The target is the penicillinase repressor from Lachnospiraceae.

Target sequence: MKELHELTKSELEIMKILWQADHDLLLSEILPLIEQKFNKSWKRQTVSTFLSHLIEKGVATSYRKGRYFYYRAIVTEDSYKLNEINNTVNFWCNGSVKNLISALCDQEKLSISQTEKIERILDELDN

Starting binder: SIERALELWSELLKFLGEIPAGPFAHIVANGAEEGYTPAEIERARELKERAEDTAERYEILLQ

A model of the two together, with the target as the first chain:
Amino acid sequence: MKELHELTKSELEIMKILWQADHDLLLSEILPLIEQKFNKSWKRQTVSTFLSHLIEKGVATSYRKGRYFYYRAIVTEDSYKLNEINNTVNFWCNGSVKNLISALCDQEKLSISQTEKIERILDELDN
Amino acid sequence: SIERALELWSELLKFLGEIPAGPFAHIVANGAEEGYTPAEIERARELKERAEDTAERYEILLQ
């Protein structure tokens, strides 16, 4: 399907709130939830700006119901997670980046225990 | 599982970007004296920052 835009840390924090909610949220509901989960005391305009960016990036939407605007995610959390994993694999496991990591390992910049840890993780990821 | 893959990638990326004498951090700090080009040093800086950023985002996704 479509590749998703990369989100900043702050944008992901807002998306976690939207994904974990059991209903579409008002901006006034998002503010205290962000503070509770991530200890961020962002002002209303700051969160509104982040939501605007999320809508532009195609991961959230808003709508009016009565005199209030509601927000919700339009991509599932699992689909976003899979997209992130695919992007990470494509970047780190292919091309010149993989060759750079191999060259650093060959130059013995990593200890034996560090190399074994990397190999163990890579083996588990392949399964 | 998706969550297990995120955990493993986060662990690997943290390891790549923040280990003492880690490959990217070492090149950023010492690369000129060790014969790395300015382009190689900048690429190492980019890789370090990207690994750190991705690991941080994965930690948010895991919460």

Every structure and binding outcome you will hear about is computed, and none has been measured.

## Step 1: R57H/L61Y

According to the prediction, R57H/L61Y makes the binder far worse at holding the target. In the binder's second helix, Arg57 forms salt bridges with target Glu6 and Glu84, while Leu61 nestles against target Trp19, Tyr80, Lys81 and Glu84. The variant cannot be placed reliably, so lost charge and added bulk are only suspects. The starting design remains the current lead.

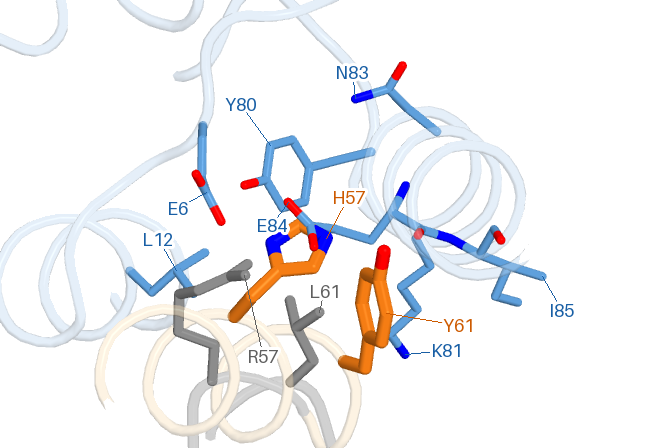
R57H/L61Y is laid onto the earlier pose, with old side chains gray, new ones orange, and target residues including Glu6, Tyr80 and Glu84 blue. The close-ups each come from a single predicted structure, whose polar contacts are dashed; only those that persist from model to model count as bonds in the text.

## Step 2: W9E/L13F

Carrying W9E/L13F, the binder is predicted to bind worse than the current lead. In its first helix, Trp9 lies against target Thr88, Val89, Trp92, Cys93 and Leu125, and Leu13 touches target Trp92. Afterward the pose shifts: Glu9 pairs with target Lys81, and Phe13 meets target Lys81 and Ile85. A salt bridge is probably poor compensation for that broad, largely nonpolar contact.

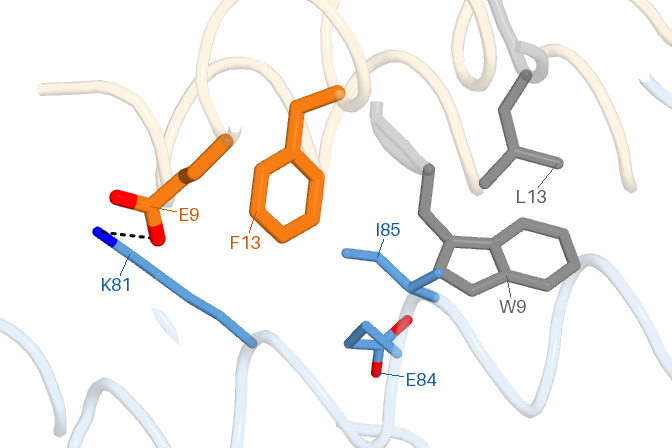
Here is W9E/L13F near target Lys81, Glu84 and Ile85, with the old binder laid onto the new pose.

## Step 3: L16M/R50K

L16M/R50K makes predicted binding weaker. Met16, in the binder's first helix, keeps leucine's contact with target Trp92. Lys50, in the second, keeps target Phe91 and adds Trp92 and a salt bridge to Glu6. These local contacts don't explain the decline, though binder Trp9 does lose target Trp92, Cys93 and Leu125.

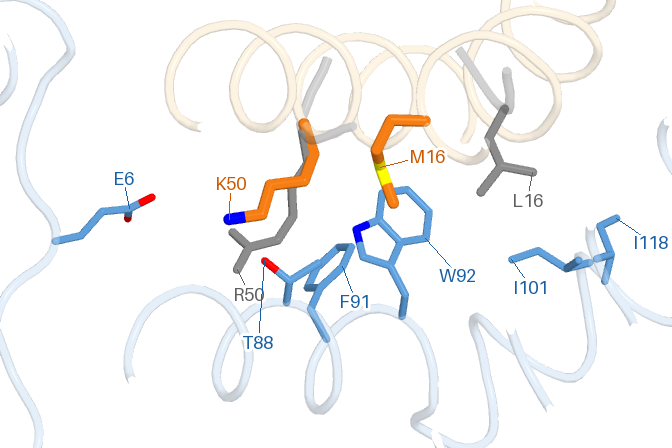
L16M/R50K appears with target residues including Glu6, Phe91 and Trp92.

## Step 4: P23I/R50F

Modelled binding by the P23I/R50F variant trails that of the current lead. Binder position 23, in the first helix, trades target Leu104 and Leu110 for Lys109. Binder Phe50 reaches beyond target Phe91 to Met1, Leu4 and Trp92. But the pose shifts and binder Glu3 loses its salt bridge to target Lys81, so accommodating these mutations may cost more than it returns.

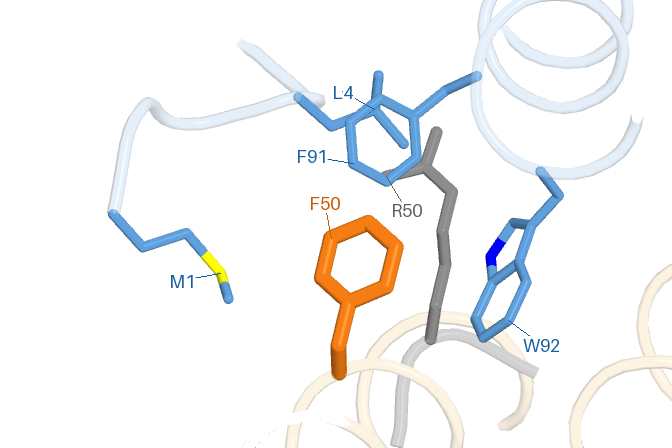
We see R50F with target Met1, Leu4, Phe91 and Trp92.

## Step 5: A5M/R57Y

Introducing A5M/R57Y is expected to lower binding to the target. Binder Met5 rests on target Leu125, which alanine only grazes. Binder Tyr57 hydrogen-bonds to target Tyr80 and the Leu7 backbone, but gives up arginine's salt bridges. The lost charge may be responsible, or the shift in pose that takes binder Trp9 off target Trp92.

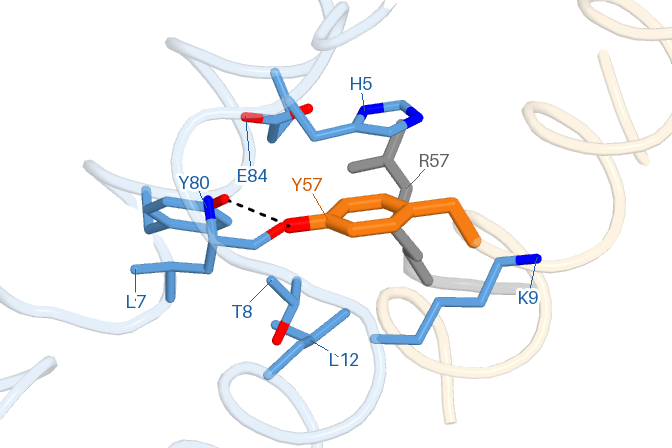
R57Y is shown among target residues including Leu7, Tyr80 and Glu84.

## Step 6: L13K/L47I

If we introduce L13K/L47I, what we see is looser predicted binding. Binder Lys13 loses leucine's contact with target Trp92 and finds no lasting replacement. In the second helix, Ile47 keeps target Phe91, Trp92 and Val97 but lets go of Leu100. Both mutations thin the hydrophobic packing, and either could account for the result.

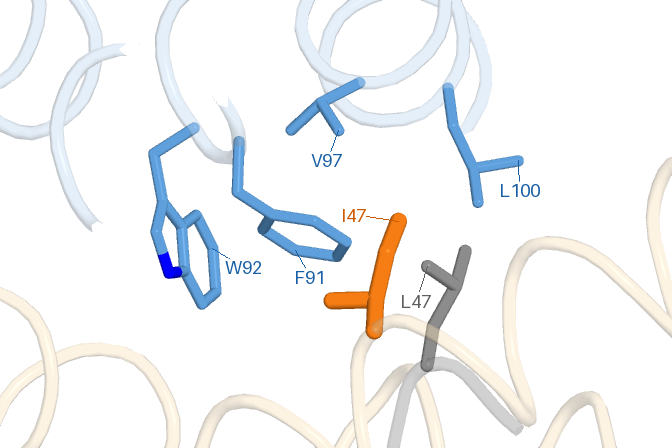
This is L47I with target Phe91, Trp92, Val97 and Leu100.

## Step 7: A21L/P23I

According to the prediction, A21L/P23I makes the binder better at holding the target, and it becomes the current lead. Neither new side chain holds a steady contact, and position 23 actually gives up target Leu104 and Leu110. Nearby, however, binder Ile19 gains target Leu104, and binder Ile27 gains target Leu100.

Proline cannot donate a backbone hydrogen bond, so replacing it may let the first helix settle differently. But P23I also appears in the unsuccessful step 4, and we cannot credit it alone.

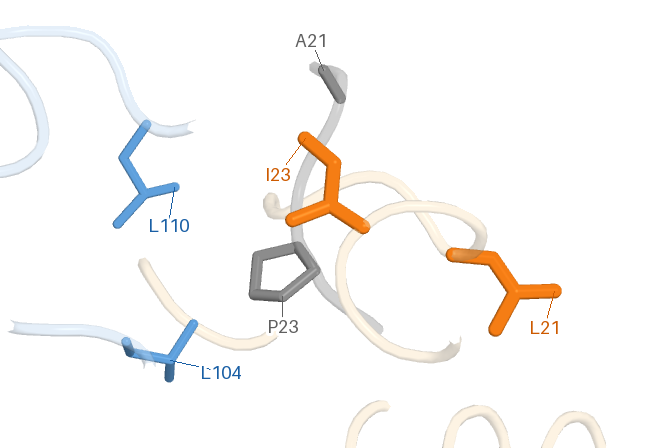
A21L/P23I appears with target Leu104 and Leu110.

## Step 8: E56I/Y58L

With E56I/Y58L, the binder is computed to bind far worse than the current lead. In the second helix, Ile56 still touches target Lys9 but cannot form glutamate's salt bridge. Binder Tyr58 lies against target Glu84 and hydrogen-bonds to its backbone and to target Thr88, whereas Leu58 has no stable partner. Leucine may lack the reach and flat face this site needs, though the lost charge could matter too.

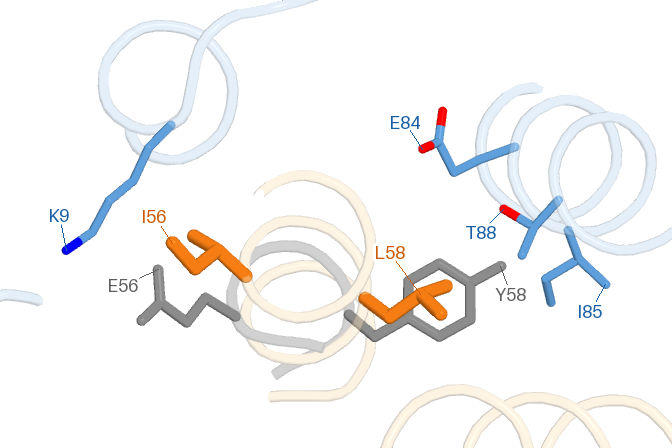
Here is E56I/Y58L with target Lys9, Glu84, Ile85 and Thr88.

## Step 9: F15R/P20L

F15R/P20L makes predicted binding far stronger, so we carry both mutations forward. Binder Leu20 reaches target Trp92, where proline has no steady contact. Binder position 15 moves from target Leu110 and Ile118 to Ile121, with its new positive charge uncomfortably near target Lys117.

The pose shifts, bringing binder Leu6 onto target Asp78 and Leu82, and binder Trp9 onto target Ile85. A helix-friendly hydrophobic residue replacing proline is a plausible cause, although the two mutations aren't tested separately.

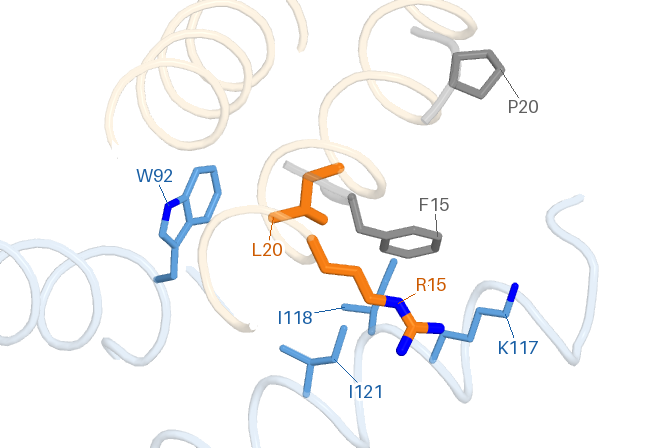
F15R/P20L is shown with target Trp92, Lys117, Ile118 and Ile121, the old binder laid onto the new pose.

## Step 10: L16R/I60M

Computed binding by the L16R/I60M variant falls far behind that of the current lead. Binder Leu16 sits against target Trp92 and Ile121, and binder Ile60, late in the second helix, against target Lys9, Leu12, Glu13 and Phe38. No trustworthy pose emerges for the variant. Charge at the nonpolar site of Leu16 is a likely problem, but we cannot clear the methionine.

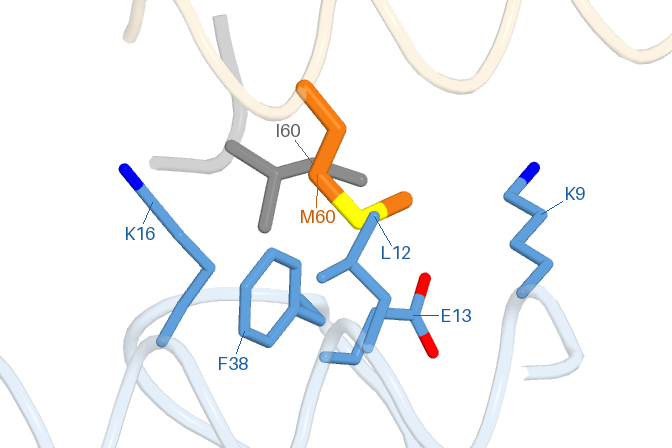
We see I60M with target Lys9, Leu12, Glu13, Lys16 and Phe38.

## Step 11: E56D/L61R

Introducing E56D/L61R is predicted to lower binding sharply. Binder Asp56 preserves the salt bridge with target Lys9, though not the packing. Binder Arg61 loses leucine's contacts with target Leu12, Tyr80 and Lys81, along with its backbone hydrogen bond to target Lys16. A long cation probably fits badly at a site flanked by lysines.

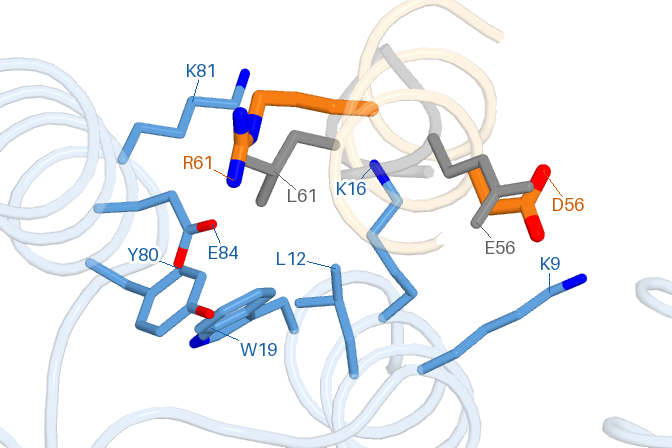
E56D/L61R appears with target residues including Lys9, Lys16, Tyr80 and Lys81.

## Step 12: I2D/D53E

If we make I2D/D53E, we see looser binding in the model. Binder position 2 has no lasting contact before or after, and position 53 keeps a negative charge near target Glu6. Those contacts don't explain the outcome. The cost may be indirect, since binder Glu56 loses its salt bridge to target Lys9, and binder Arg57 its hydrogen bond to the target's Leu7 backbone.

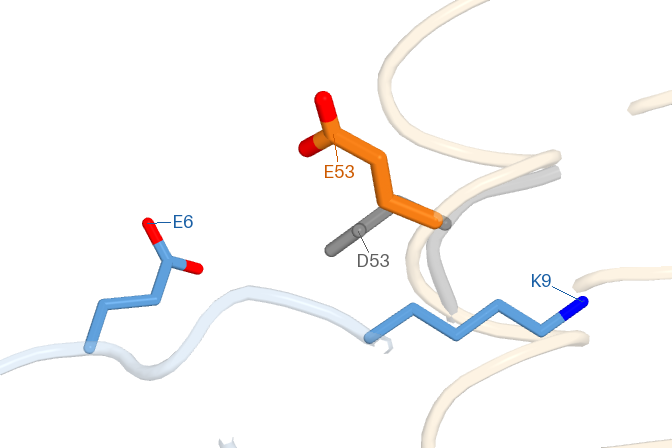
This is D53E with target Glu6 and Lys9.

## Step 13: R43F/R50L

The prediction says R43F/R50L makes the binder much worse at holding the target. In the second helix, Arg43 only brushes target Leu100, while Phe43 engages target Thr88, Trp92 and Leu100. But the pose shifts, and binder position 50 leaves target Phe91 and Trp92 for Ile85. Binder Trp9 and Leu13 both lose that isoleucine, suggesting that the new contacts displace better ones.

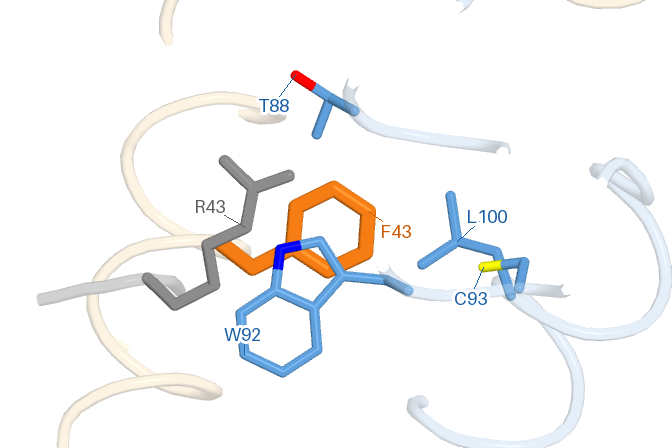
R43F is shown with target Thr88, Trp92, Cys93 and Leu100, the old binder laid onto the new pose.

## Step 14: L12I/L61D

Carrying L12I/L61D, the binder is expected to bind far worse than the current lead. The binder's Leu12 lies against target Ile121, Glu124 and Leu125, and its Leu61 against target Leu12, Tyr80 and Lys81. The variant's placement is too uncertain to give new contacts. Still, every variant so far that replaces Leu61 fares badly, which suggests a preference for leucine, although each carries a second mutation.

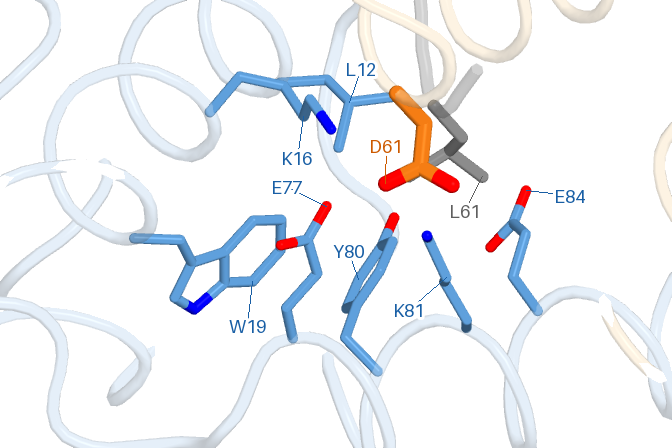
L61D is laid onto the earlier pose, among target residues including Leu12, Tyr80, Lys81 and Glu84.

## Step 15: L13E/A44G

L13E/A44G makes modelled binding far weaker. Binder Leu13 fits against target Ile85, Thr88, Val89 and Leu125, whereas Glu13 merely skims target Thr88 and Trp92. As with lysine earlier, charge seems ill suited to this surface. Binder position 44 has no steady contact either way, but glycine could destabilize the second helix.

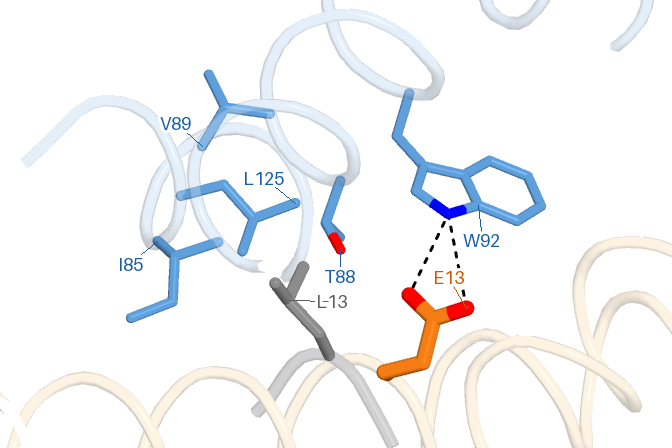
Here is L13E with target Ile85, Thr88, Val89, Trp92 and Leu125.

## Step 16: L20W/R43L

Predicted binding by the L20W/R43L variant trails that of the current lead by a wide margin. Binder Trp20 keeps target Trp92 and adds Ile101, Ile118, Ile121 and Leu122, while binder Leu43 firms up a glancing contact with target Leu100. Yet binder Leu6 loses target Asp78 and Leu82, and binder Trp9 loses target Ile85. Extra bulk in the middle of the first helix may disturb the packing at its start.

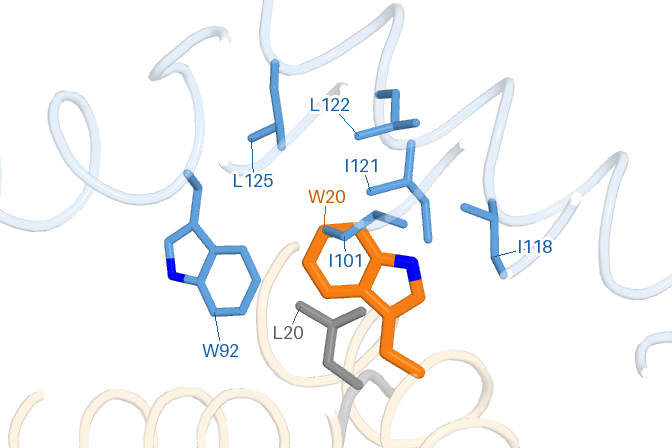
L20W appears with target residues including Trp92, Ile101, Ile118 and Leu122.

## Step 17: R15Y/Y58F

Introducing R15Y/Y58F is predicted to raise binding, and this variant becomes the current lead. Binder Tyr15 lies along target Gln114, Lys117 and Ile118, replacing arginine's contact with Ile121 and removing the like charge beside Lys117. Binder Phe58 gives up tyrosine's hydrogen bonds but keeps its packing against target Glu84, Ile85 and Thr88.

Relief of repulsion may contribute to the gain. Taken with step 8, the result also suggests that the ring at position 58 matters more than the hydroxyl.

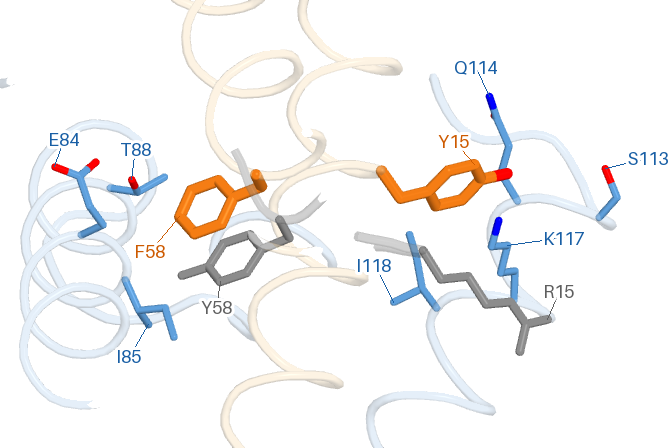
We see R15Y/Y58F with target residues including Glu84, Ile85, Thr88, Gln114, Lys117 and Ile118.

## What this target wants

The best design overall carries F15Y/P20L/A21L/P23I/Y58F. It is predicted to bind far better than the start, with a confidently modelled interface.

Final binder: SIERALELWSELLKYLGEILLGIFAHIVANGAEEGYTPAEIERARELKERAEDTAERFEILLQ

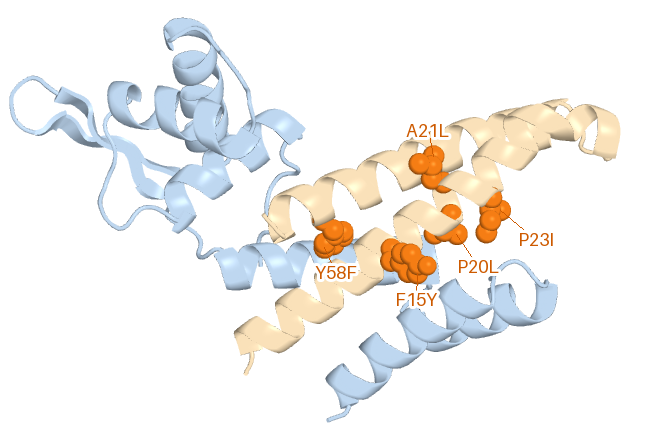
The whole final complex has the target in pale blue, the binder in pale orange, and side chains that differ from the start as orange spheres.

Because the mutations come in pairs, lessons about single positions are inferences. On the binder's first helix, the predictions favor a continuous hydrophobic face. Leu6, Trp9 and Leu13 cover the target helix around Leu82, Ile85 and Val89, while Leu8 and Leu12 meet target Ile121, Leu16 meets target Leu100, and Leu20 meets target Trp92. They also favor an uncharged tyrosine at 15, beside target Lys117, and aliphatic residues over proline at 20 and 23.

On the second helix, they favor Leu47 and Arg50 against target Phe91 and Trp92, a positive Arg57 for target Glu6, and an aromatic ring at 58. Ile60 and Leu61 anchor the far end around target Leu12.

They argue against charge at binder positions 9, 13, 16 and 61, and against tryptophan at 20 or phenylalanine at 43 or 50. Those larger rings gain local contacts, but the predictions favor side chains that fit while leaving the rest of both helices seated.